The target is a YmaF family protein from Bacillaceae.

Target sequence: MGFIIGAVKPHHAHLIVAKTSVSHNHFHIINSFTRSVNGNSFDRHFHLFRGVTSYDNKHFHRFYGKTGPAIPLPDGSHYHVFEGETYVNLDEPLKITLGEQEEMDALYPKHNHRFSGKTSDIVGEDPFVNGKSTMNKSSGFK

Starting minibinder: ESFLEKLEAIKKEAKKTKSVEELQKLLEKLQKLMEEMKDAGSAELVEEFADNLEEVIEIVMKKLKKQQ

This is the structural model for those sequences.
């Protein structure tokens, strides 16, 4: 059993920041939060994530994925490794006439980008390794 | 103003915005707000933010697709 259900439990997420691969002579920035889970550094949980890339070269891409399992850090926190591919630019087909479709394909060739990286450490709380004091660290630090 | 209040303001602006340039600026504001929020430290806040952020992204995407 990886989680306790029915009580208020700490949960956490991670920031994902990555530069995509270069494709069609450009790249995008990925900047997203994972979905949160109630897991710890040792239970091999993963997070789902999705979003859109930065708007560059007159378009953006949708992306989604899941991280690998939690990887412990010496301070009791953890991170995850992630990788994936964006969807093709403009994920849904445009509703256009025949001539407009060919023009859009010529201006905006369909493509996607690869991405990979490591998440940040946790944002939020890990139920077993957070290290909170009675004064809690949120009151004093940025 | 809280992060959720800032996100709600962006959502309202996205719903009424018609121009591609303004929608692009809203996406940039969302990206900056997301970066600032990682220091907020609460999973509940991040989860609420993520739900609202996805809604804003869908609004922006739909409008950008209509203008192409």
């Amino acid at each position: 059993m990886g989680f306790i259900i029915g009580a208020v439990k700490p949960h956490h997420a991670h920031l994902i920041v990555a530069k995509t691969s270069v494709s069609h002579n450009h790249f995008h920035i990925i900047n997203s939060f994972t979905r949160s889970v109630n897991g710890n550094s040792f239970d091999r949980h993963f997070h789902l994530f999705r979003g859109v890339t930065s708007y560059d070269n007159k378009h953006f891409h949708r992306f989604y994925g899941k991280t690998g399992p939690a990887i412990p850090l010496p301070d009791g926190s953890h991170y995850h490794v992630f990788e994936g591919e964006t969807y093709v630019n403009l994920d849904e087909p445009l509703k256009i006439t025949l001539g407009e479709q060919e023009e859009m394909d010529a201006l905006y060739p369909k493509h996607n980008h690869r991405f990979s990286g490591k998440t940040s450490d946790i944002v939020g709380e890990d139920p077993f390794v957070n290290g909170k004091s009675t004064m809690n660290k949120s009151s004093g630090f940025k | 103003e809280s992060f959720l209040e800032k996100l709600e303001a962006i959502k309202k602006e996205a719903k009424k915005t018609k121009s591609v340039e303004e929608l692009q600026k809203l996406l940039e504001k969302l990206q900056k707000l997301m970066e600032e929020m990682k220091d907020a430290g609460s999973a509940e806040l991040v989860e609420e933010f993520a739900d609202n952020l996805e809604e804003v992204i869908e609004i922006v995407m739909k409008k950008l697709k209509k203008q192409q």

All structures and binding outcomes described here were computed, and none was measured.

The first variant changed binder Ser42 to Gly and Glu54 to Arg, and was predicted to weaken binding relative to the starting design, which remained the reference. Ser42, in a loop, had only grazed target Gly124, whereas Glu54, on helix 3, had formed salt bridges with target Arg35 and Arg50. The variant could not be placed reliably on the target. Repulsion between arginines was a plausible cause, although a more flexible loop may have contributed.

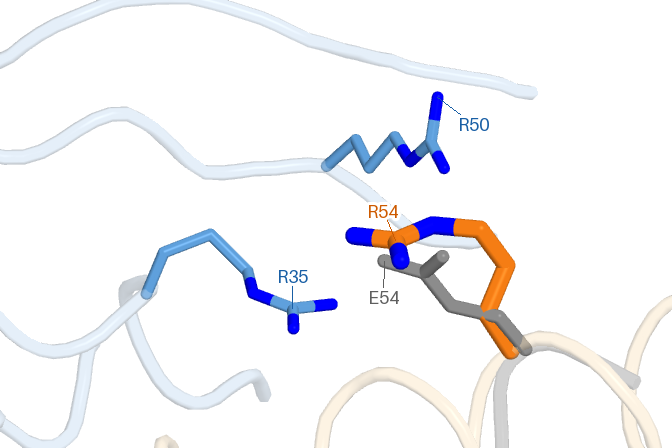
Binder Glu54 to Arg, overlaid on the earlier pose, with the old side chain in gray, the new one in orange and target Arg35 and Arg50 in blue. Throughout, dashed lines are the polar contacts of just the one model drawn; only those that persist from model to model count as bonds in the text.

Leu45 to Ile, Val46 to Ile and Glu58 to Ile, all on binder helix 3, were together predicted to strengthen binding. Val46 had rested against target Phe33, and the larger Ile46 also reached target Ala13 and Val123. Ile58 met target Val52, where the glutamate had found no lasting partner, while position 45 had none before or after. Better nonpolar packing probably helped, but the pose also shifted: binder Asp51 gained a salt bridge to target Arg50, and binder Glu54 lost its bridge to target Arg35. This variant became the reference.

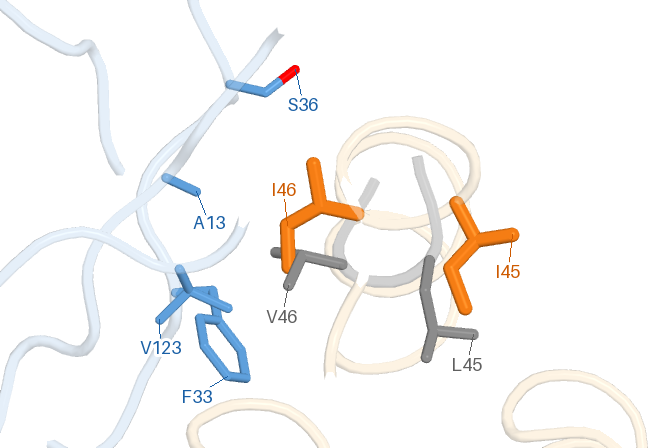
Binder Val46 to Ile and Leu45 to Ile, with target Ala13, Phe33, Ser36 and Val123.

Changing binder Met37 to Leu and Glu47 to Ser weakened predicted binding, and neither edit was kept. Met37, on helix 2, had lain against target Phe33, and Glu47 had formed a salt bridge with target Arg35. No dependable pose emerged. Serine cannot supply that charge pairing, and branched leucine may fit the ring less well than flexible methionine, so either edit could have been responsible.

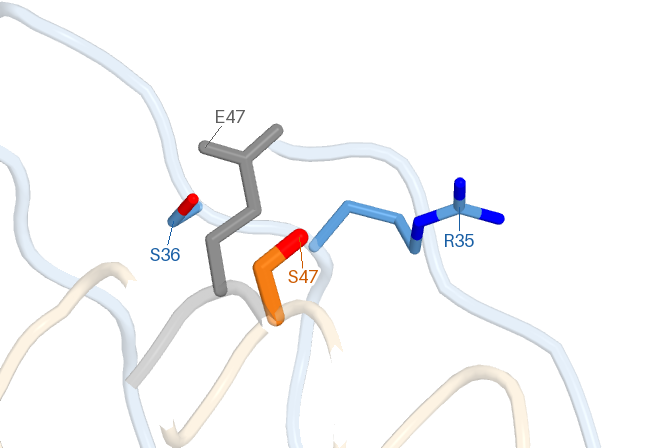
Binder Glu47 to Ser, with target Arg35 and Ser36.

A variant carrying Glu54 to Gly, Ile57 to Leu and Met61 to Ile was predicted to weaken binding and was set aside. These helix 3 positions had covered a run of the target: Glu54 at its Arg50 and Gly51, Ile57 at its Val52, and Met61 at its Ser54, Tyr55 and Phe60. The new arrangement was uncertain. Glycine may have destabilized the helix, while the other edits reshaped side chains that were already well engaged.

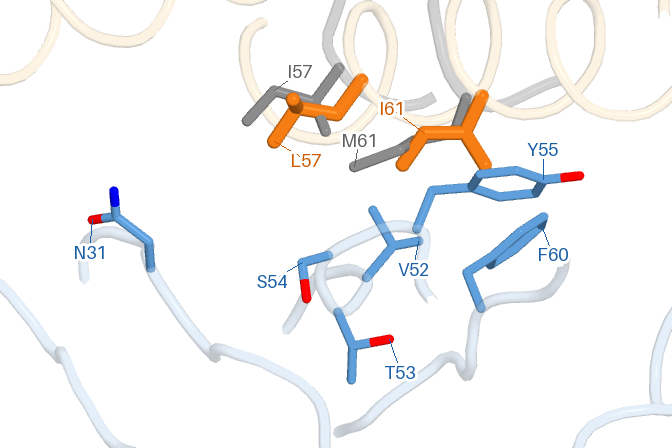
Binder Met61 to Ile and Ile57 to Leu, with target Val52, Ser54, Tyr55 and Phe60.

With binder Lys38 to Asn and Ala43 to Arg, binding was predicted to weaken greatly, so the reference stood. Lys38 had leaned on target Leu15 and Val123, presumably through its long hydrocarbon stem, and Ala43 had sat against target His11. The variant had no reliable pose to inspect, but asparagine may have been too short for the first site, or arginine too bulky for the second.

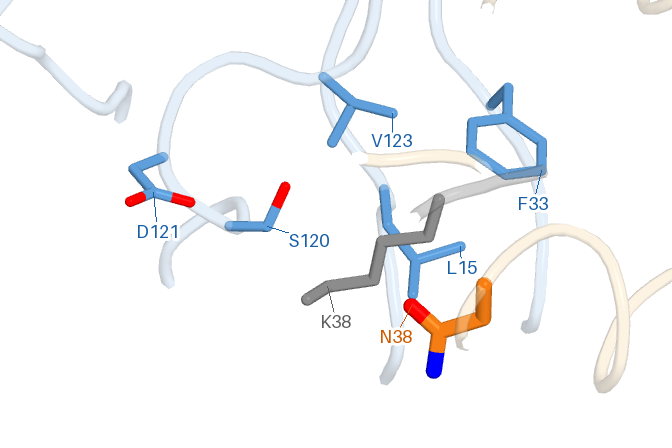
Binder Lys38 to Asn, with target Leu15, Phe33 and Val123.

Binder Ser42 to Asp and Glu54 to Ile were predicted to strengthen binding greatly, and both entered the reference. Ile54 gave up the salt bridge to target Arg50 but still lay against that residue and target Gly51. A nonpolar side chain may suit the arginine's stem and the exposed strand at the glycine, without the cost of partly burying a charge. Asp42 made no persistent target contact, though its share of the gain could not be separated. Elsewhere, binder Lys65 gained a backbone hydrogen bond with target Tyr55.

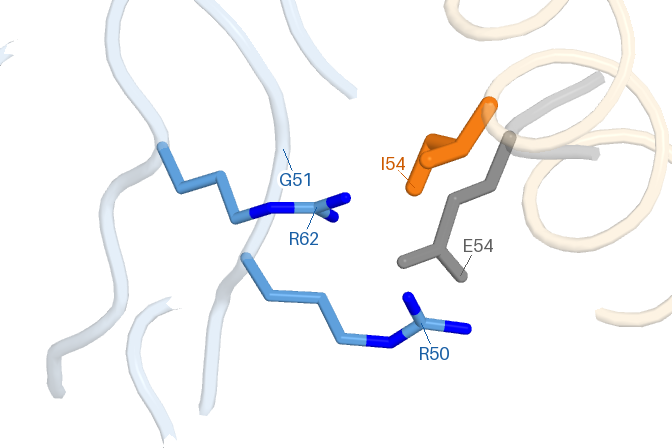
Binder Glu54 to Ile, with target Arg50, Gly51 and Arg62.

Pairing Ile54 to Glu with Lys65 to Met left predicted binding about the same, and the reference was retained. Binder Glu54 formed salt bridges with target Arg50 and Arg62. Met65, near the end of helix 3, exchanged the backbone hydrogen bond for packing against target Tyr55, Phe60, Leu90, Met104 and Tyr108. One reading was that this new nonpolar contact offset the loss of the isoleucine.

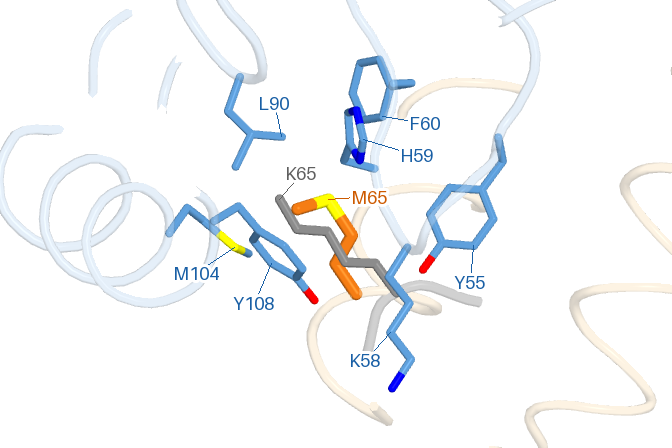
Binder Lys65 to Met, with target Tyr55, Phe60, Leu90, Met104 and Tyr108.

The binder edits Met34 to Ser, Ile57 to Val and Gln68 to Tyr sharply weakened predicted binding and were dropped. Met34 had stretched along target Asn31, Ser32 and Phe33, and Ile57 had covered target Val52. The terminal Gln68 had hydrogen-bonded to target Tyr55 and rested on target Lys58. Shortening the nonpolar side chains may have removed support from both helices, but with no trustworthy pose and simultaneous edits, the cause stayed open.

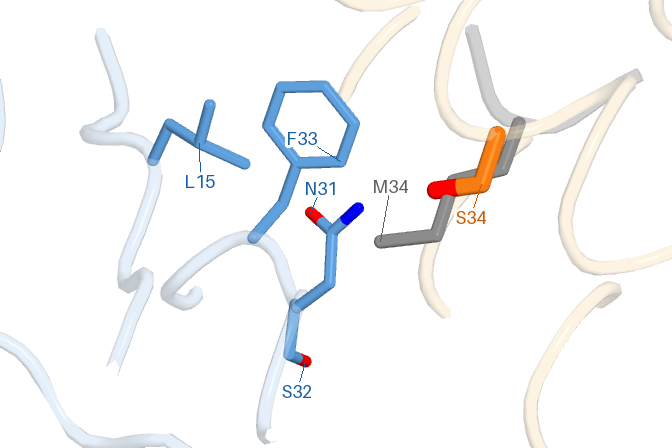
Binder Met34 to Ser, with target Leu15, Asn31, Ser32 and Phe33.

For Asp39 to Tyr on helix 2 and Asp42 to Tyr in the following loop, the prediction was much weaker binding, and the aspartates stayed. Neither had held a stable contact with the target. Tyr39 made none either, and Tyr42 merely brushed target Gly124. The contacts did not explain the loss; an effect on the binder's loop shape or overall charge was possible.

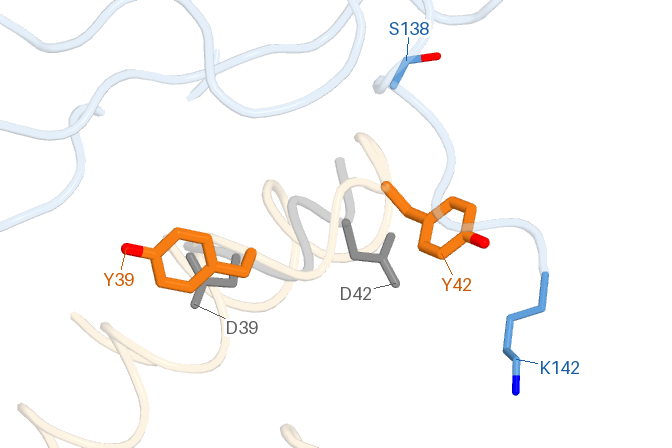
Binder Asp42 to Tyr and Asp39 to Tyr, with target Ser138 and Lys142.

Met34 to Gln, Glu36 to Ile and Phe49 to Leu made little difference to predicted binding and were not adopted. Binder Gln34 hydrogen-bonded to the backbone of target Asn31 but no longer covered target Ser32 and Phe33. Binder position 49 moved from target Phe33 to target Phe141, which Ile36 also skimmed. New contacts, including a hydrogen bond from binder Glu47 to target Ser36, may have compensated for the thinner packing around the target's Phe33.

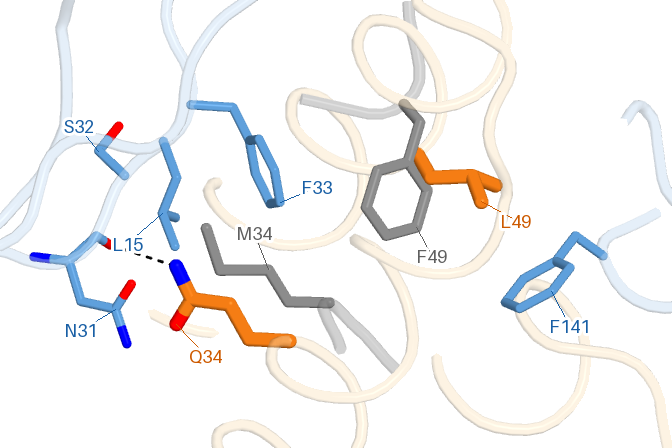
Binder Met34 to Gln and Phe49 to Leu, with target Asn31, Ser32, Phe33 and Phe141.

After binder Ala43 to Gly and Asp51 to Ser, predicted binding was essentially unchanged, as was the choice of reference. Gly43 kept only a glancing contact with target His11. Ser51 lost the aspartate's salt bridges to target Arg35 and Arg50, scarcely reaching the latter. This suggested that those bridges added little net benefit, as is common for exposed charge pairs, although new packing of binder Lys65 against target Tyr55 could have masked a loss.

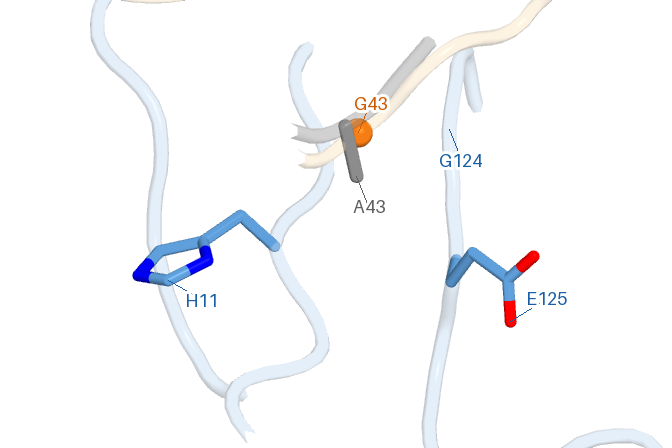
Binder Ala43 to Gly, with target His11, Gly124 and Glu125.

At the binder's C-terminal end, Lys65 to Trp and Gln68 to Tyr were predicted to weaken binding substantially, and both were discarded. Trp65 kept the backbone hydrogen bond with target Tyr55 and reached target Leu90 and Met104. Tyr68 lost the glutamine's hydrogen bond to target Tyr55 and most of its contact with target Lys58. The loss may have come from removing the glutamine or from the difficulty of fitting large rings here.

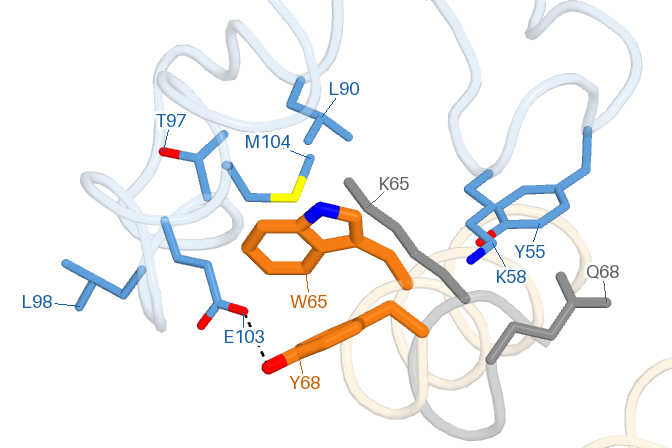
Binder Lys65 to Trp and Gln68 to Tyr, with target Tyr55, Lys58, Leu90 and Met104.

Combining Ala40 to Val with Ile54 to Glu greatly weakened predicted binding, leaving the reference in place. Val40, on helix 2, made only marginal contact with target Val123. Glu54 regained a salt bridge to target Arg50, but binder Phe49 and Ala50 came away from target Phe33, and binder Ile57 from target Val52. The charge pair apparently could not repay that lost packing, whichever edit had disturbed it.

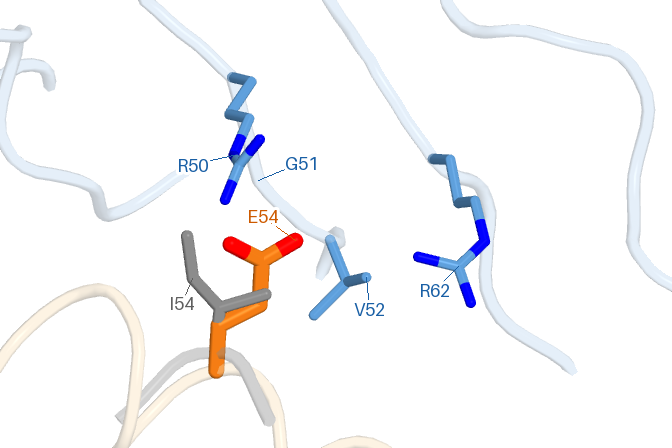
Binder Ile54 to Glu, with target Arg50, Gly51, Val52 and Arg62.

Ile54 to Glu together with Lys62 to Leu was predicted to weaken binding and was not carried forward. Binder Lys62 had been close to the like-charged target Arg62, and leucine replaced that pairing with packing against target Phe60, seemingly a favorable exchange. Glu54 bridged to target Arg50 but lost the isoleucine's packing there and on target Gly51, making it the likelier source of the decline.

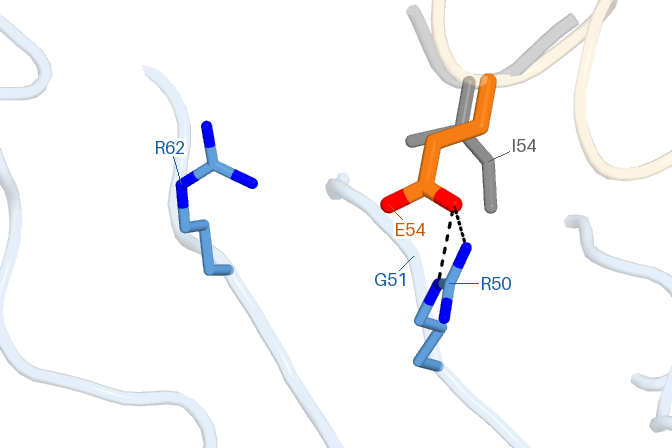
Binder Ile54 to Glu, with target Arg50, Gly51 and Arg62.

The variant with Glu36 to Arg and Ile58 to Tyr had weaker predicted binding and did not replace the reference. Binder position 36 had no consistent target contact in either form. Tyr58 lay against target Phe60 and Arg62 instead of target Val52, and binder Lys65 lost its backbone hydrogen bond with target Tyr55. The ring may have been too large for the space that isoleucine filled.

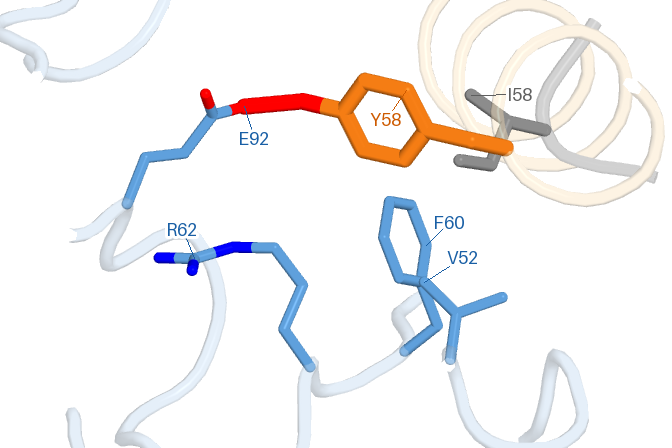
Binder Ile58 to Tyr, with target Val52, Phe60 and Arg62.

Binder Gln31 to Tyr and Lys65 to Met were predicted to strengthen binding, and this variant became the reference. Tyr31, on helix 2, only lightly touched target Asn31, Thr53 and Ser54. Met65 traded the backbone hydrogen bond for packing against target Tyr55, Phe60 and Asp91, and binder Ile58 now reached target Phe60 too. Methionine, which adapts well to aromatic surfaces, seemed the likelier contributor, consistent with its apparent compensation for Glu54 earlier, though it was never tested alone.

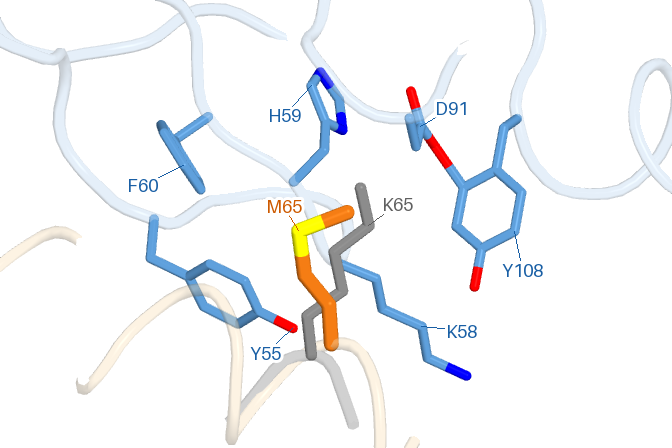
Binder Lys65 to Met, with target Tyr55, Phe60 and Asp91.

Introducing Glu47 to Trp and Asp51 to Glu weakened predicted binding, and the reference was kept. Binder Glu51 preserved the salt bridges to target Arg35 and Arg50. Trp47 settled against target Lys9, Pro10 and Ser36, giving up the salt bridge to target Arg35 and the hydrogen bond to the backbone of target Ser36. Binder Ala43, Ile57 and Ile58 also lost contact with target His11, Val52 and Phe60, respectively, suggesting that the bulky ring had disturbed the seating of helix 3.

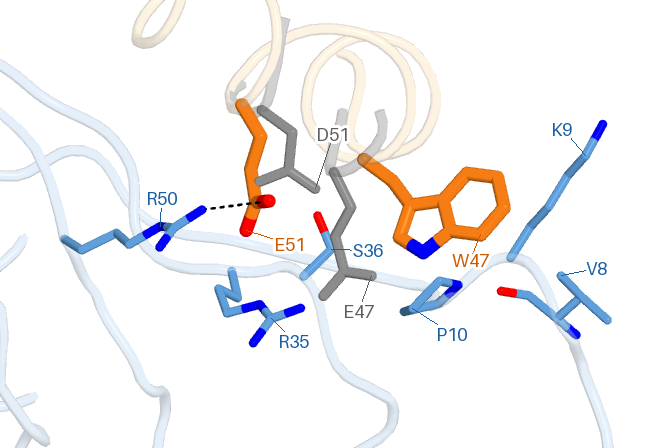
Binder Glu47 to Trp and Asp51 to Glu, with target Lys9, Pro10, Arg35, Ser36 and Arg50.

The best design overall carried Gln31 to Tyr, Ser42 to Asp, Leu45 to Ile, Val46 to Ile, Glu54 to Ile, Glu58 to Ile and Lys65 to Met. It was predicted to bind far more strongly than the starting design, and its interface was modelled with confidence.

Final sequence: ESFLEKLEAIKKEAKKTKSVEELQKLLEKLYKLMEEMKDAGDAEIIEEFADNLIEVIIIVMKKLMKQQ

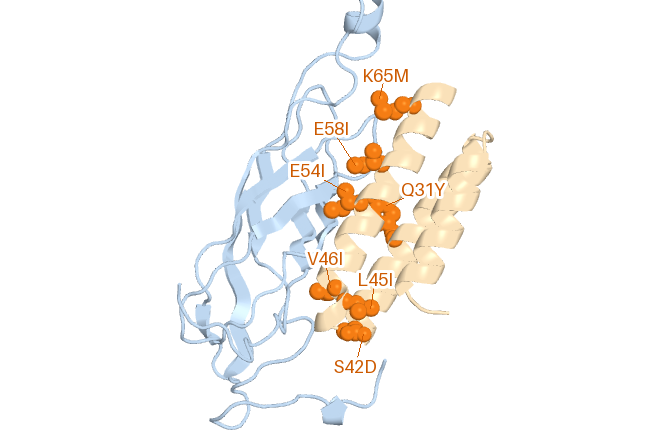
The final complex, with the target in pale blue, the binder in pale orange and side chains that differ from the start as orange spheres.

The predictions favored a largely nonpolar binder face across two target patches, although grouped edits left each position's preference an inference. Around target Phe33, the binder used Met34, Met37 and the long Lys38 from helix 2, with Ile46, Phe49 and Ala50 from helix 3. Along the target's Arg50 to Tyr55 stretch and its Phe60, the favored binder residues were branched aliphatics at Ile54, Ile57 and Ile58, followed by flexible Met61 and Met65, with Leu64 alongside.

Among polar residues, the predictions favored keeping binder Glu47 against target Arg35 and Ser36, and binder Gln68 against target Tyr55. Other salt bridges seemed less valuable: those of binder Asp51 appeared dispensable, and isoleucine was preferred to glutamate at binder position 54 despite the nearby target arginines. Predicted binding was weaker in variants that put arginine at binder position 43 or 54, glycine at 54, serine at 34, asparagine at 38, or large aromatic rings at 47, 58, 65 or 68. It also fell when tyrosines replaced binder Asp39 and Asp42, so even positions without a lasting target contact could not be assumed free to change.